# Nanobody mutations against a PadR family transcriptional regulator

Target, a PadR family transcriptional regulator from Mycobacteriaceae (possibly one domain of it): MDDSATLRGTELRYALTMYLLQHGPTSITDLIAALHEQGFAIVGHPPKSVSDALRWEMEHGRVYRRRRAVYAAWDDIPRATEYRIHQRVLTLREQAGRIRSEAGN

Starting nanobody: QVQLVESGGGLVRTGGSLRLSCAASGSTSSPPGAKWYRQAPGLQREWIATIRSSGFTYYASSVEGRFTGSRENEETVYLYLNNLEPEDTAVYYCEVIFRRTQEGYWGQGTQVTVSS

Backbone model:
């Protein structure tokens, strides 16, 4: 069963990076809250899972640490990469919205 | 030191248009892009648009189709506001973040007032 409401792996990384692209520097606490508000759950222990995902994104040049526990997206993400991330995250957000709507009713 | 200045606000009638601008004064490098926010009296600041240095733009659903962000020169990012309605009345702010400083810069904002 595809659980599109629980973020892990690449999908968690992309959801975080896309949020940072849109909203600017954000703390881990606020990232967790934002993903929950969008209808996602986060695999495992969210602070650890989010921290690990952000570390991966930093190692791949998409995210940087602005200050303790605050992260931001770099401005020079390649255009094709940014497009793919955005398209995938739009799909994830749409699926999360449908699941939340069906479950909450 | 970079200083950010929003401008272009004013009073317009319903259905009118404005162009807001966001310029980084005192800088020798291009702004990387900008994020636009607005705050109506008594409300929380609301993200409305992001203009990436790459040219991609992202919009909040409340303004999509009516507002257009662009980066038309190396020093200035614009937000075109079309089909304005009274609920668009707010102070509009832009924020930029420069890679070298890793600091975000806000201006003082520019007032937009839409009359019926």

The site on the target comprised a helical stretch (Met18, Leu21, Gln22, His23) and its adjoining loop, strands bearing Tyr64 and Arg66, a loop carrying Trp74, Asp75 and Asp76, and a helix with Arg79 and Glu82. The binder's CDR2 faced Gln22, Asp75, Arg79 and Glu82, while its CDR3 reached Tyr64, Arg66, Trp74 and Asp76. Numbering is sequential along each chain, not by an antibody scheme.

All structures and effects described here are a model's predictions, plausible but never measured.

## Phe56 to Tyr and Tyr58 to Glu

Together, these CDR2 mutations left the binder's predicted hold far looser than in the starting design. Phe56 had rested against the target's Arg79 and Glu82, while Tyr58 lay against Met18, Gln22 and His86 and hydrogen-bonded to Glu82. The mutant could not be placed reliably. A glutamate near Glu82 might be repelled, but neither mutation was tested alone.

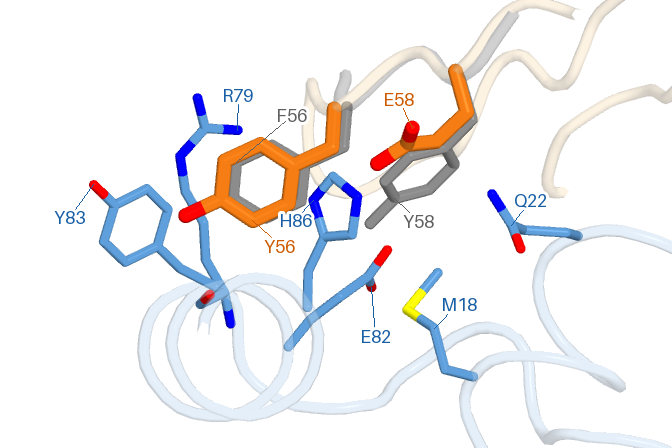
Phe56 to Tyr and Tyr58 to Glu, overlaid on the earlier pose near Met18, Gln22, Arg79, Glu82 and His86, with old side chains gray, new ones orange and target residues blue. Throughout, dashed lines are the polar contacts of just the one model drawn; the text counts only contacts that most of the models share.

## Gly104 to Pro

With Gly104 to Pro, predicted binding held steady. Both residues only grazed the target's Arg66, so this CDR3 position seemed peripheral. New bonds from the binder's Lys35 and Ser53 to Asp75 brought no net benefit.

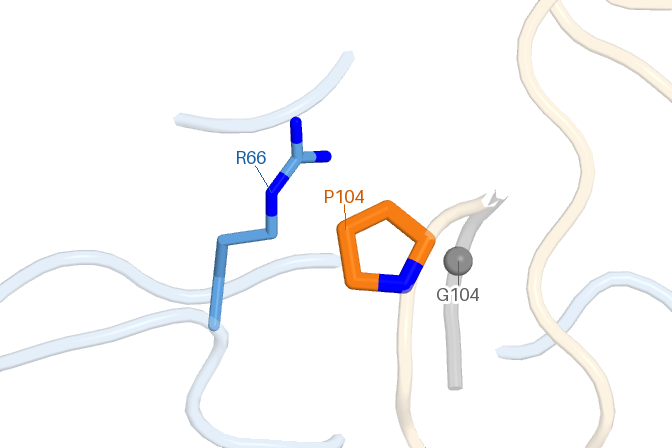
Gly104 to Pro beside the target's Arg66.

## Arg99 to Leu

Arg99 to Leu was probably a neutral change in the model. In CDR3, arginine had lain against the target's Trp74 and formed a salt bridge with Asp76; leucine touched Asp75 instead. That salt bridge apparently contributed little overall.

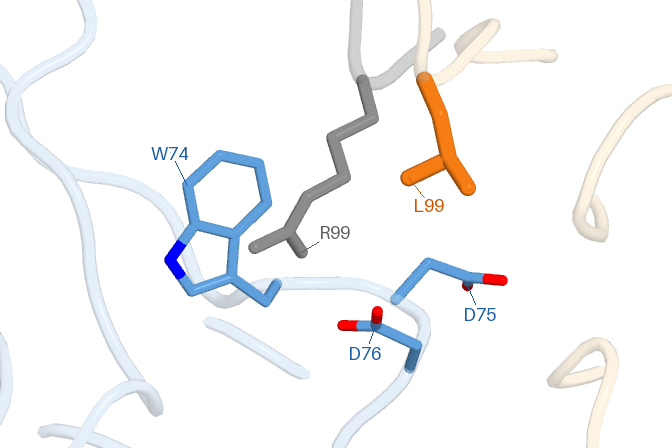
Arg99 to Leu near the target's Trp74, Asp75 and Asp76.

## Tyr58 to Met

Tyr58 to Met seemed to hurt predicted binding. Methionine lacks both the ring that met the target's Met18, Gln22 and His86 and the hydroxyl that bonded to Glu82. The mutant's placement was uncertain, but both replacements tried here were consistent with a need for tyrosine's shape or hydrogen bond.

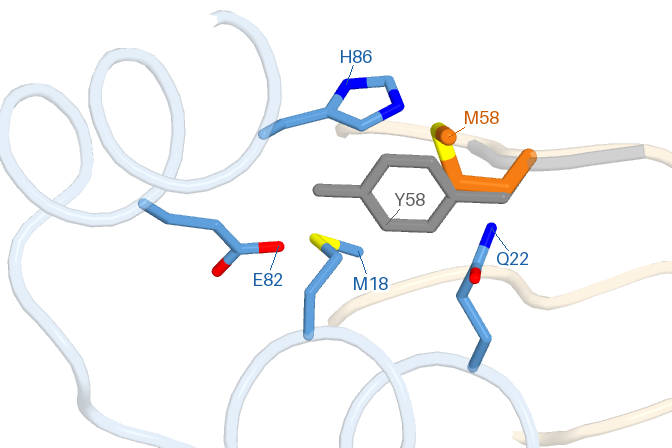
Tyr58 to Met, overlaid on the earlier pose among Met18, Gln22, Glu82 and His86.

## Arg99 to Val

Arg99 to Val left the modelled hold about as it was. Valine kept contact with the target's Trp74 and Asp76 without the salt bridge, again suggesting that arginine gained little from its charge.

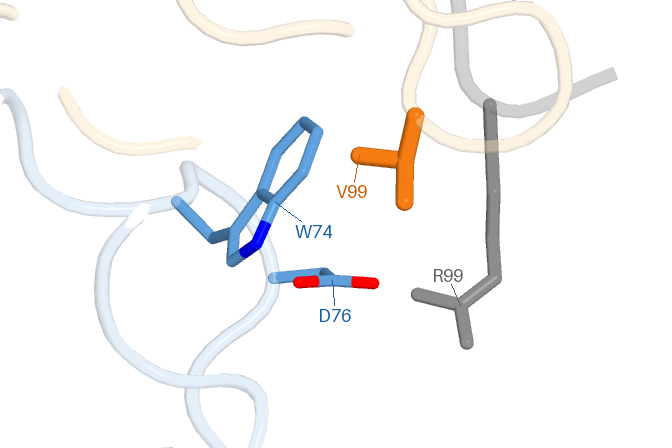
Arg99 to Val beside the target's Trp74 and Asp76.

## Arg99 to Lys

With Arg99 to Lys, predicted binding improved greatly, and this mutant became the best design so far. Lysine kept the Trp74 contact and Asp76 salt bridge and added a hydrogen bond to the backbone of the target's Gly61. Its compact charged tip may have fitted this spot better than arginine's broad one.

Elsewhere in the binder, Pro32 settled against Trp74 and Asp76, Lys35 gained a salt bridge to Asp75, and Arg52 lost its own.

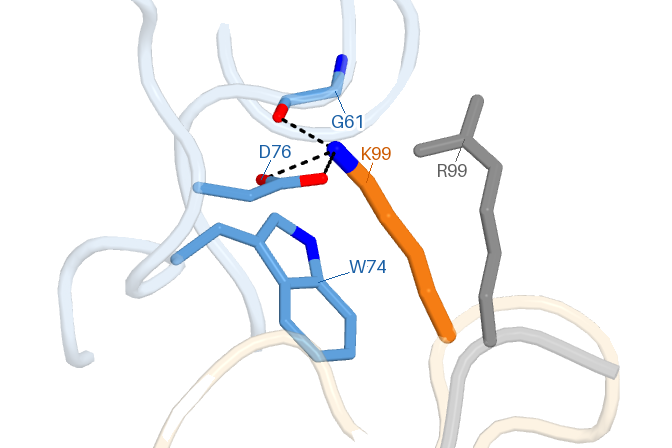
Arg99 to Lys among the target's Gly61, Trp74 and Asp76.

## Ala34 to Val

Ala34 to Val probably made a much worse binder than the Lys99 design, according to the model. In CDR1, alanine had brushed the target's Asp75, whereas valine made no lasting contact. The binder's Pro32 left Trp74 and Asp76, and Lys35 lost a hydrogen bond to the Ala73 backbone. In this background, the branched side chain may have displaced its neighbours.

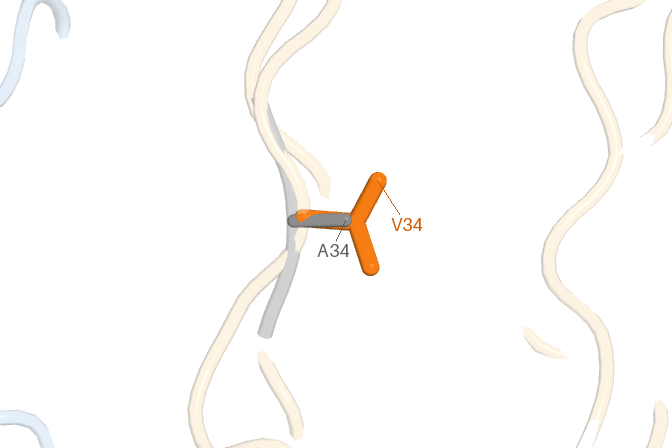
Ala34 to Val, with no target residue close enough to be drawn.

## Pro32 to Gly and Ser54 to Gly

Pro32 to Gly with Ser54 to Gly seemed to hurt predicted binding badly. Proline had covered the target's Trp74, Asp75 and Asp76, but glycine only skimmed Asp75. Position 54 lost touch with Arg79. Smaller surfaces and more flexible loops could explain the loss, though the blame could not be divided.

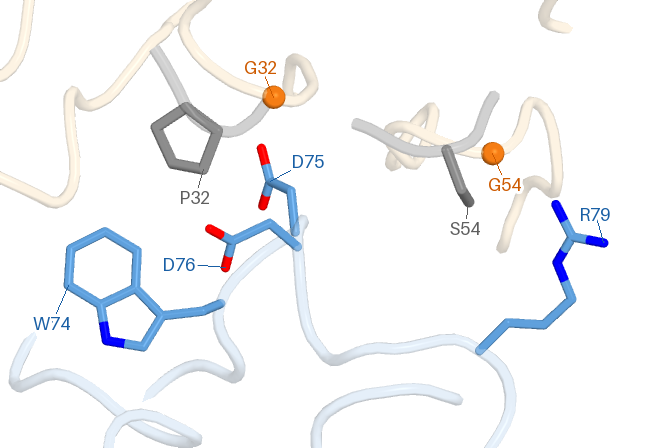
Pro32 to Gly and Ser54 to Gly near the target's Trp74, Asp75, Asp76 and Arg79.

## Ser54 to Asp

Ser54 to Asp left the predicted hold essentially unchanged. Aspartate turned a simple contact with the target's Arg79 into a salt bridge, while the binder's Arg52 lost a hydrogen bond to the Trp74 backbone. The two may have cancelled out.

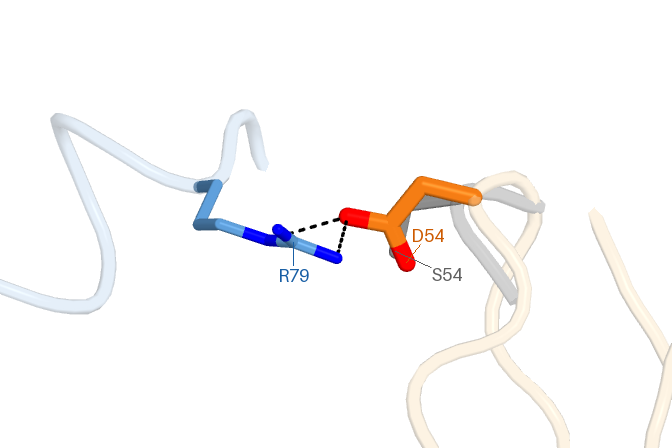
Ser54 to Asp beside the target's Arg79.

## Ile97 to Tyr

With Ile97 to Tyr, computed binding worsened. This CDR3 isoleucine had nestled against the target's aromatic Tyr64 and Trp74. Tyrosine met Arg66 instead, and the binder's Pro32 lost Trp74 and Asp76. The ring presumably fitted poorly in the space isoleucine had filled.

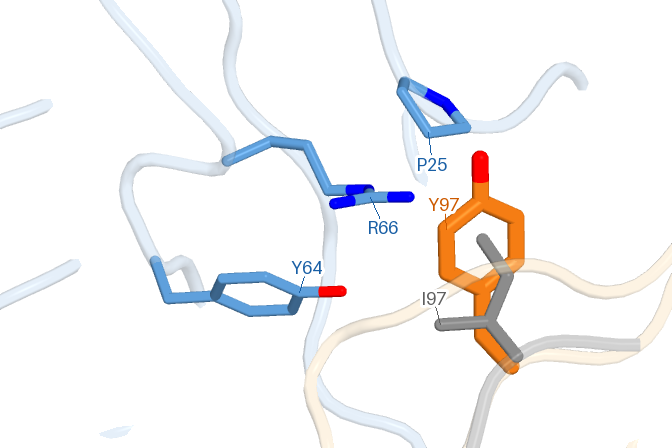
Ile97 to Tyr near the target's Pro25, Tyr64 and Arg66.

## Lys99 to Met

Lys99 to Met probably gave a worse binder in the model. Methionine touched the target's Trp74 and Asp75 but could not make lysine's bonds to Gly61 and Asp76. The binder moved, gaining contacts around Gln22 to Gly24. A similar length without the amino group appeared insufficient.

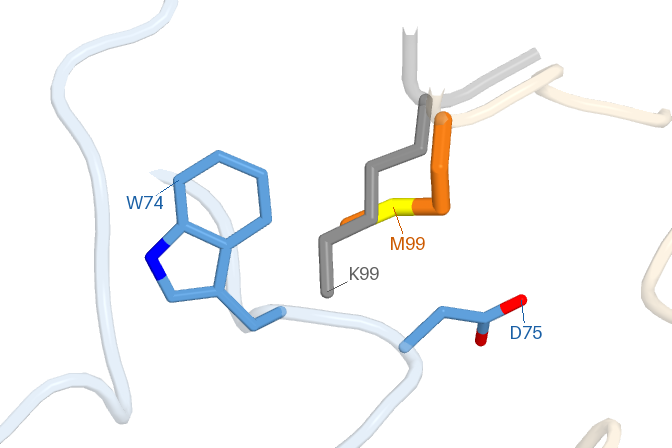
Lys99 to Met beside the target's Trp74 and Asp75.

## Pro32 to Gln and Ala34 to Glu

Pro32 to Gln with Ala34 to Glu seemed to hurt predicted binding severely. Glutamine kept only proline's contact with the target's Asp75, and glutamate found no stable partner. The binder repositioned, and its Lys35 lost both Ala73 and Asp75. Negative charge near an acidic loop was one possible cause, loss of the rigid proline another.

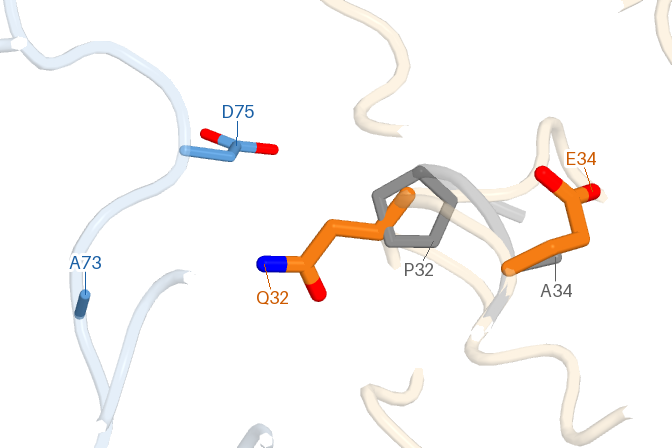
Pro32 to Gln and Ala34 to Glu near the target's Ala73 and Asp75.

## Ile97 to Leu

Ile97 to Leu left the expected hold far looser. Leucine kept the target's Tyr64 but lost Trp74, and the binder's Pro32 and Tyr37 lost contacts too. Since leucine and isoleucine differ only in branching, shape seemed to matter more than hydrophobicity alone.

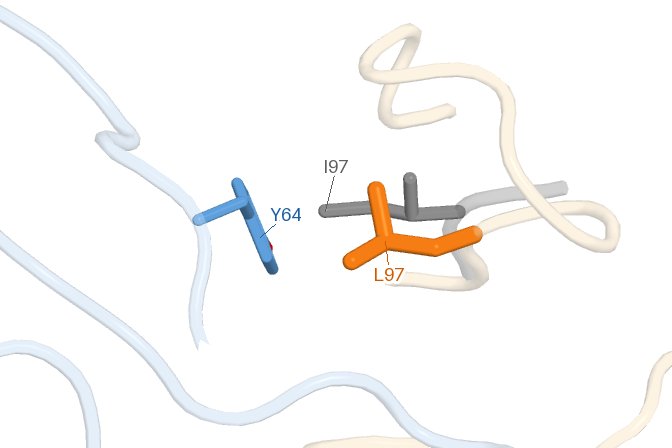
Ile97 to Leu beside the target's Tyr64.

## Phe56 to Thr

With Phe56 to Thr, modelled binding stayed level. In the Lys99 design, phenylalanine made only glancing contact with the target's Arg79 and Glu82, as did threonine. The ring appeared dispensable.

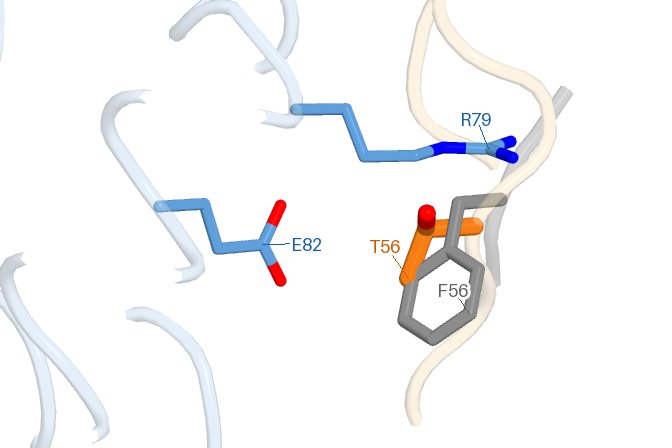
Phe56 to Thr near the target's Arg79 and Glu82.

## Arg52 to Leu

Arg52 to Leu probably made a better binder in the model, and it joined Lys99 in the best design so far. Arginine had formed a salt bridge with the target's Glu82 and hydrogen bonds to the Trp74 and Ile77 backbones. Leucine gave these up and lay against Leu21 and Asp75.

The binder's Ala34 gained a backbone hydrogen bond to Asp75, and Trp47 met Gln22, although Pro32 lost Trp74. Hydrophobic contact with Leu21 may have been worth more than polar bonds that required stripping water from arginine.

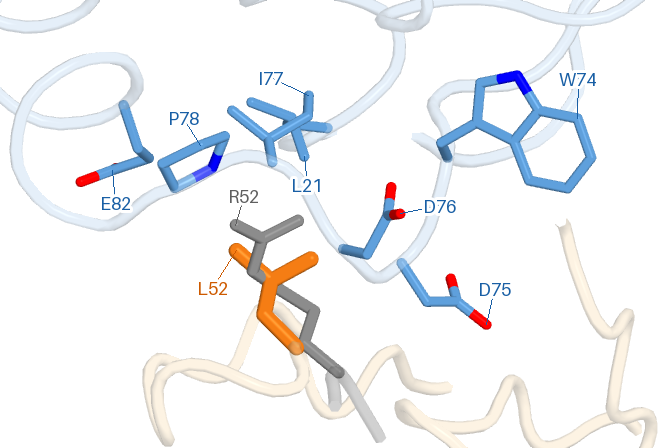
Arg52 to Leu among the target's Leu21, Trp74, Asp75, Ile77 and Glu82.

## Ala34 to Val and Phe56 to Ile

Ala34 to Val with Phe56 to Ile seemed to help predicted binding, and both were carried into the best design so far. Valine only brushed the target's Asp75, losing alanine's backbone hydrogen bond. Isoleucine met Arg79 and Glu82 as phenylalanine had, and the binder's Ser54 gained a backbone hydrogen bond to Arg79.

The contacts did not clearly explain the gain, and neither mutation could be credited alone. Val34 had fared badly earlier, so its effect may have depended on Leu52 or Ile56.

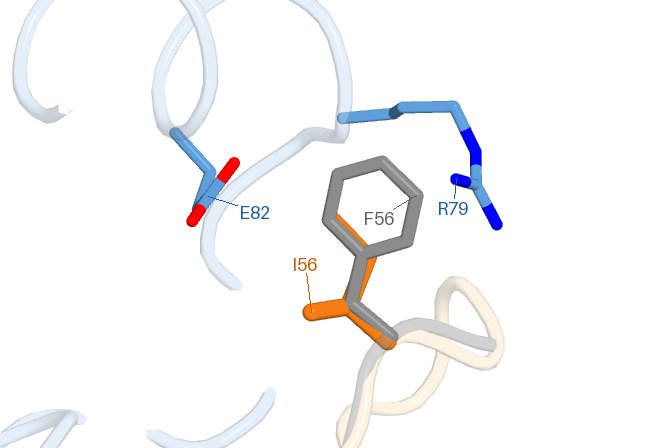
Phe56 to Ile beside the target's Arg79 and Glu82.

## Ile56 to Phe and Lys99 to Arg

Ile56 to Phe with Lys99 to Arg left the predicted hold looser, and neither was kept. Both restored residues made the same contacts as those they replaced, including a hydrogen bond from Arg99 to the target's Gly61. Reaching Gly61 was therefore not unique to lysine. The binder's Ser54 lost its bond to Arg79, but the cause of the decline remained unclear.

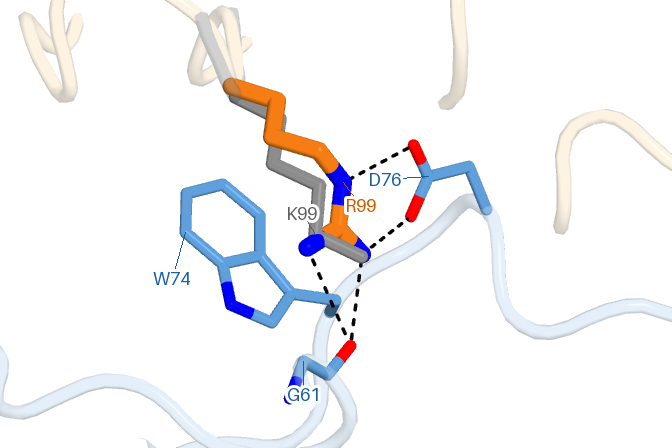
Lys99 to Arg among the target's Gly61, Trp74 and Asp76.

## The final design and the target's preferences

The best design overall combined Ala34 to Val, Arg52 to Leu, Phe56 to Ile and Arg99 to Lys. It was predicted to bind far better than the starting nanobody, with a confidently modelled interface.

Final nanobody: QVQLVESGGGLVRTGGSLRLSCAASGSTSSPPGVKWYRQAPGLQREWIATILSSGITYYASSVEGRFTGSRENEETVYLYLNNLEPEDTAVYYCEVIFKRTQEGYWGQGTQVTVSS

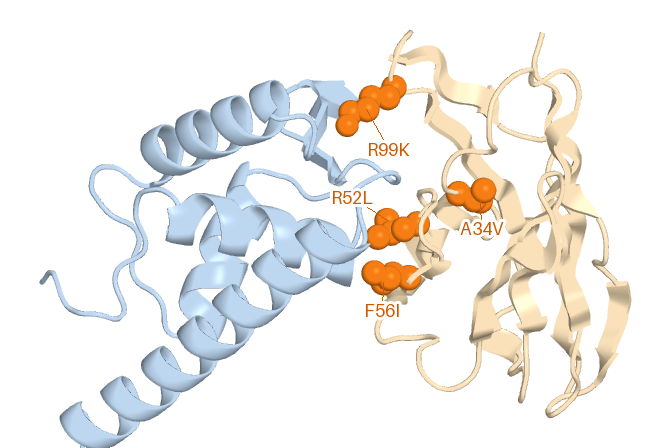
The final complex, with the target pale blue, the binder pale orange and side chains that differ from the start as orange spheres.

The predictions favored positive charge facing the target's acidic loop, with the binder's Lys99 bridging Asp76 and the Gly61 backbone, and Lys35 pairing with Asp75. They favored Ile97 against Tyr64 and Trp74, hydrophobic Leu52 against Leu21, and Tyr58 lying on Gln22 while bonding to Glu82. The binder's Trp47 and Tyr37 covered the stretch from Gln22 to Pro25, and Glu95 paired with Arg66, though none of these was varied. Positions 54, 56 and 104 tolerated some change, and Val34 was favored only alongside Leu52 and Ile56.

The predictions argued against replacing Tyr58, reshaping Ile97, removing the amino group of Lys99, or making either paired change that removed Pro32. A salt bridge alone did not guarantee better predicted binding; fit appeared to matter as much as charge.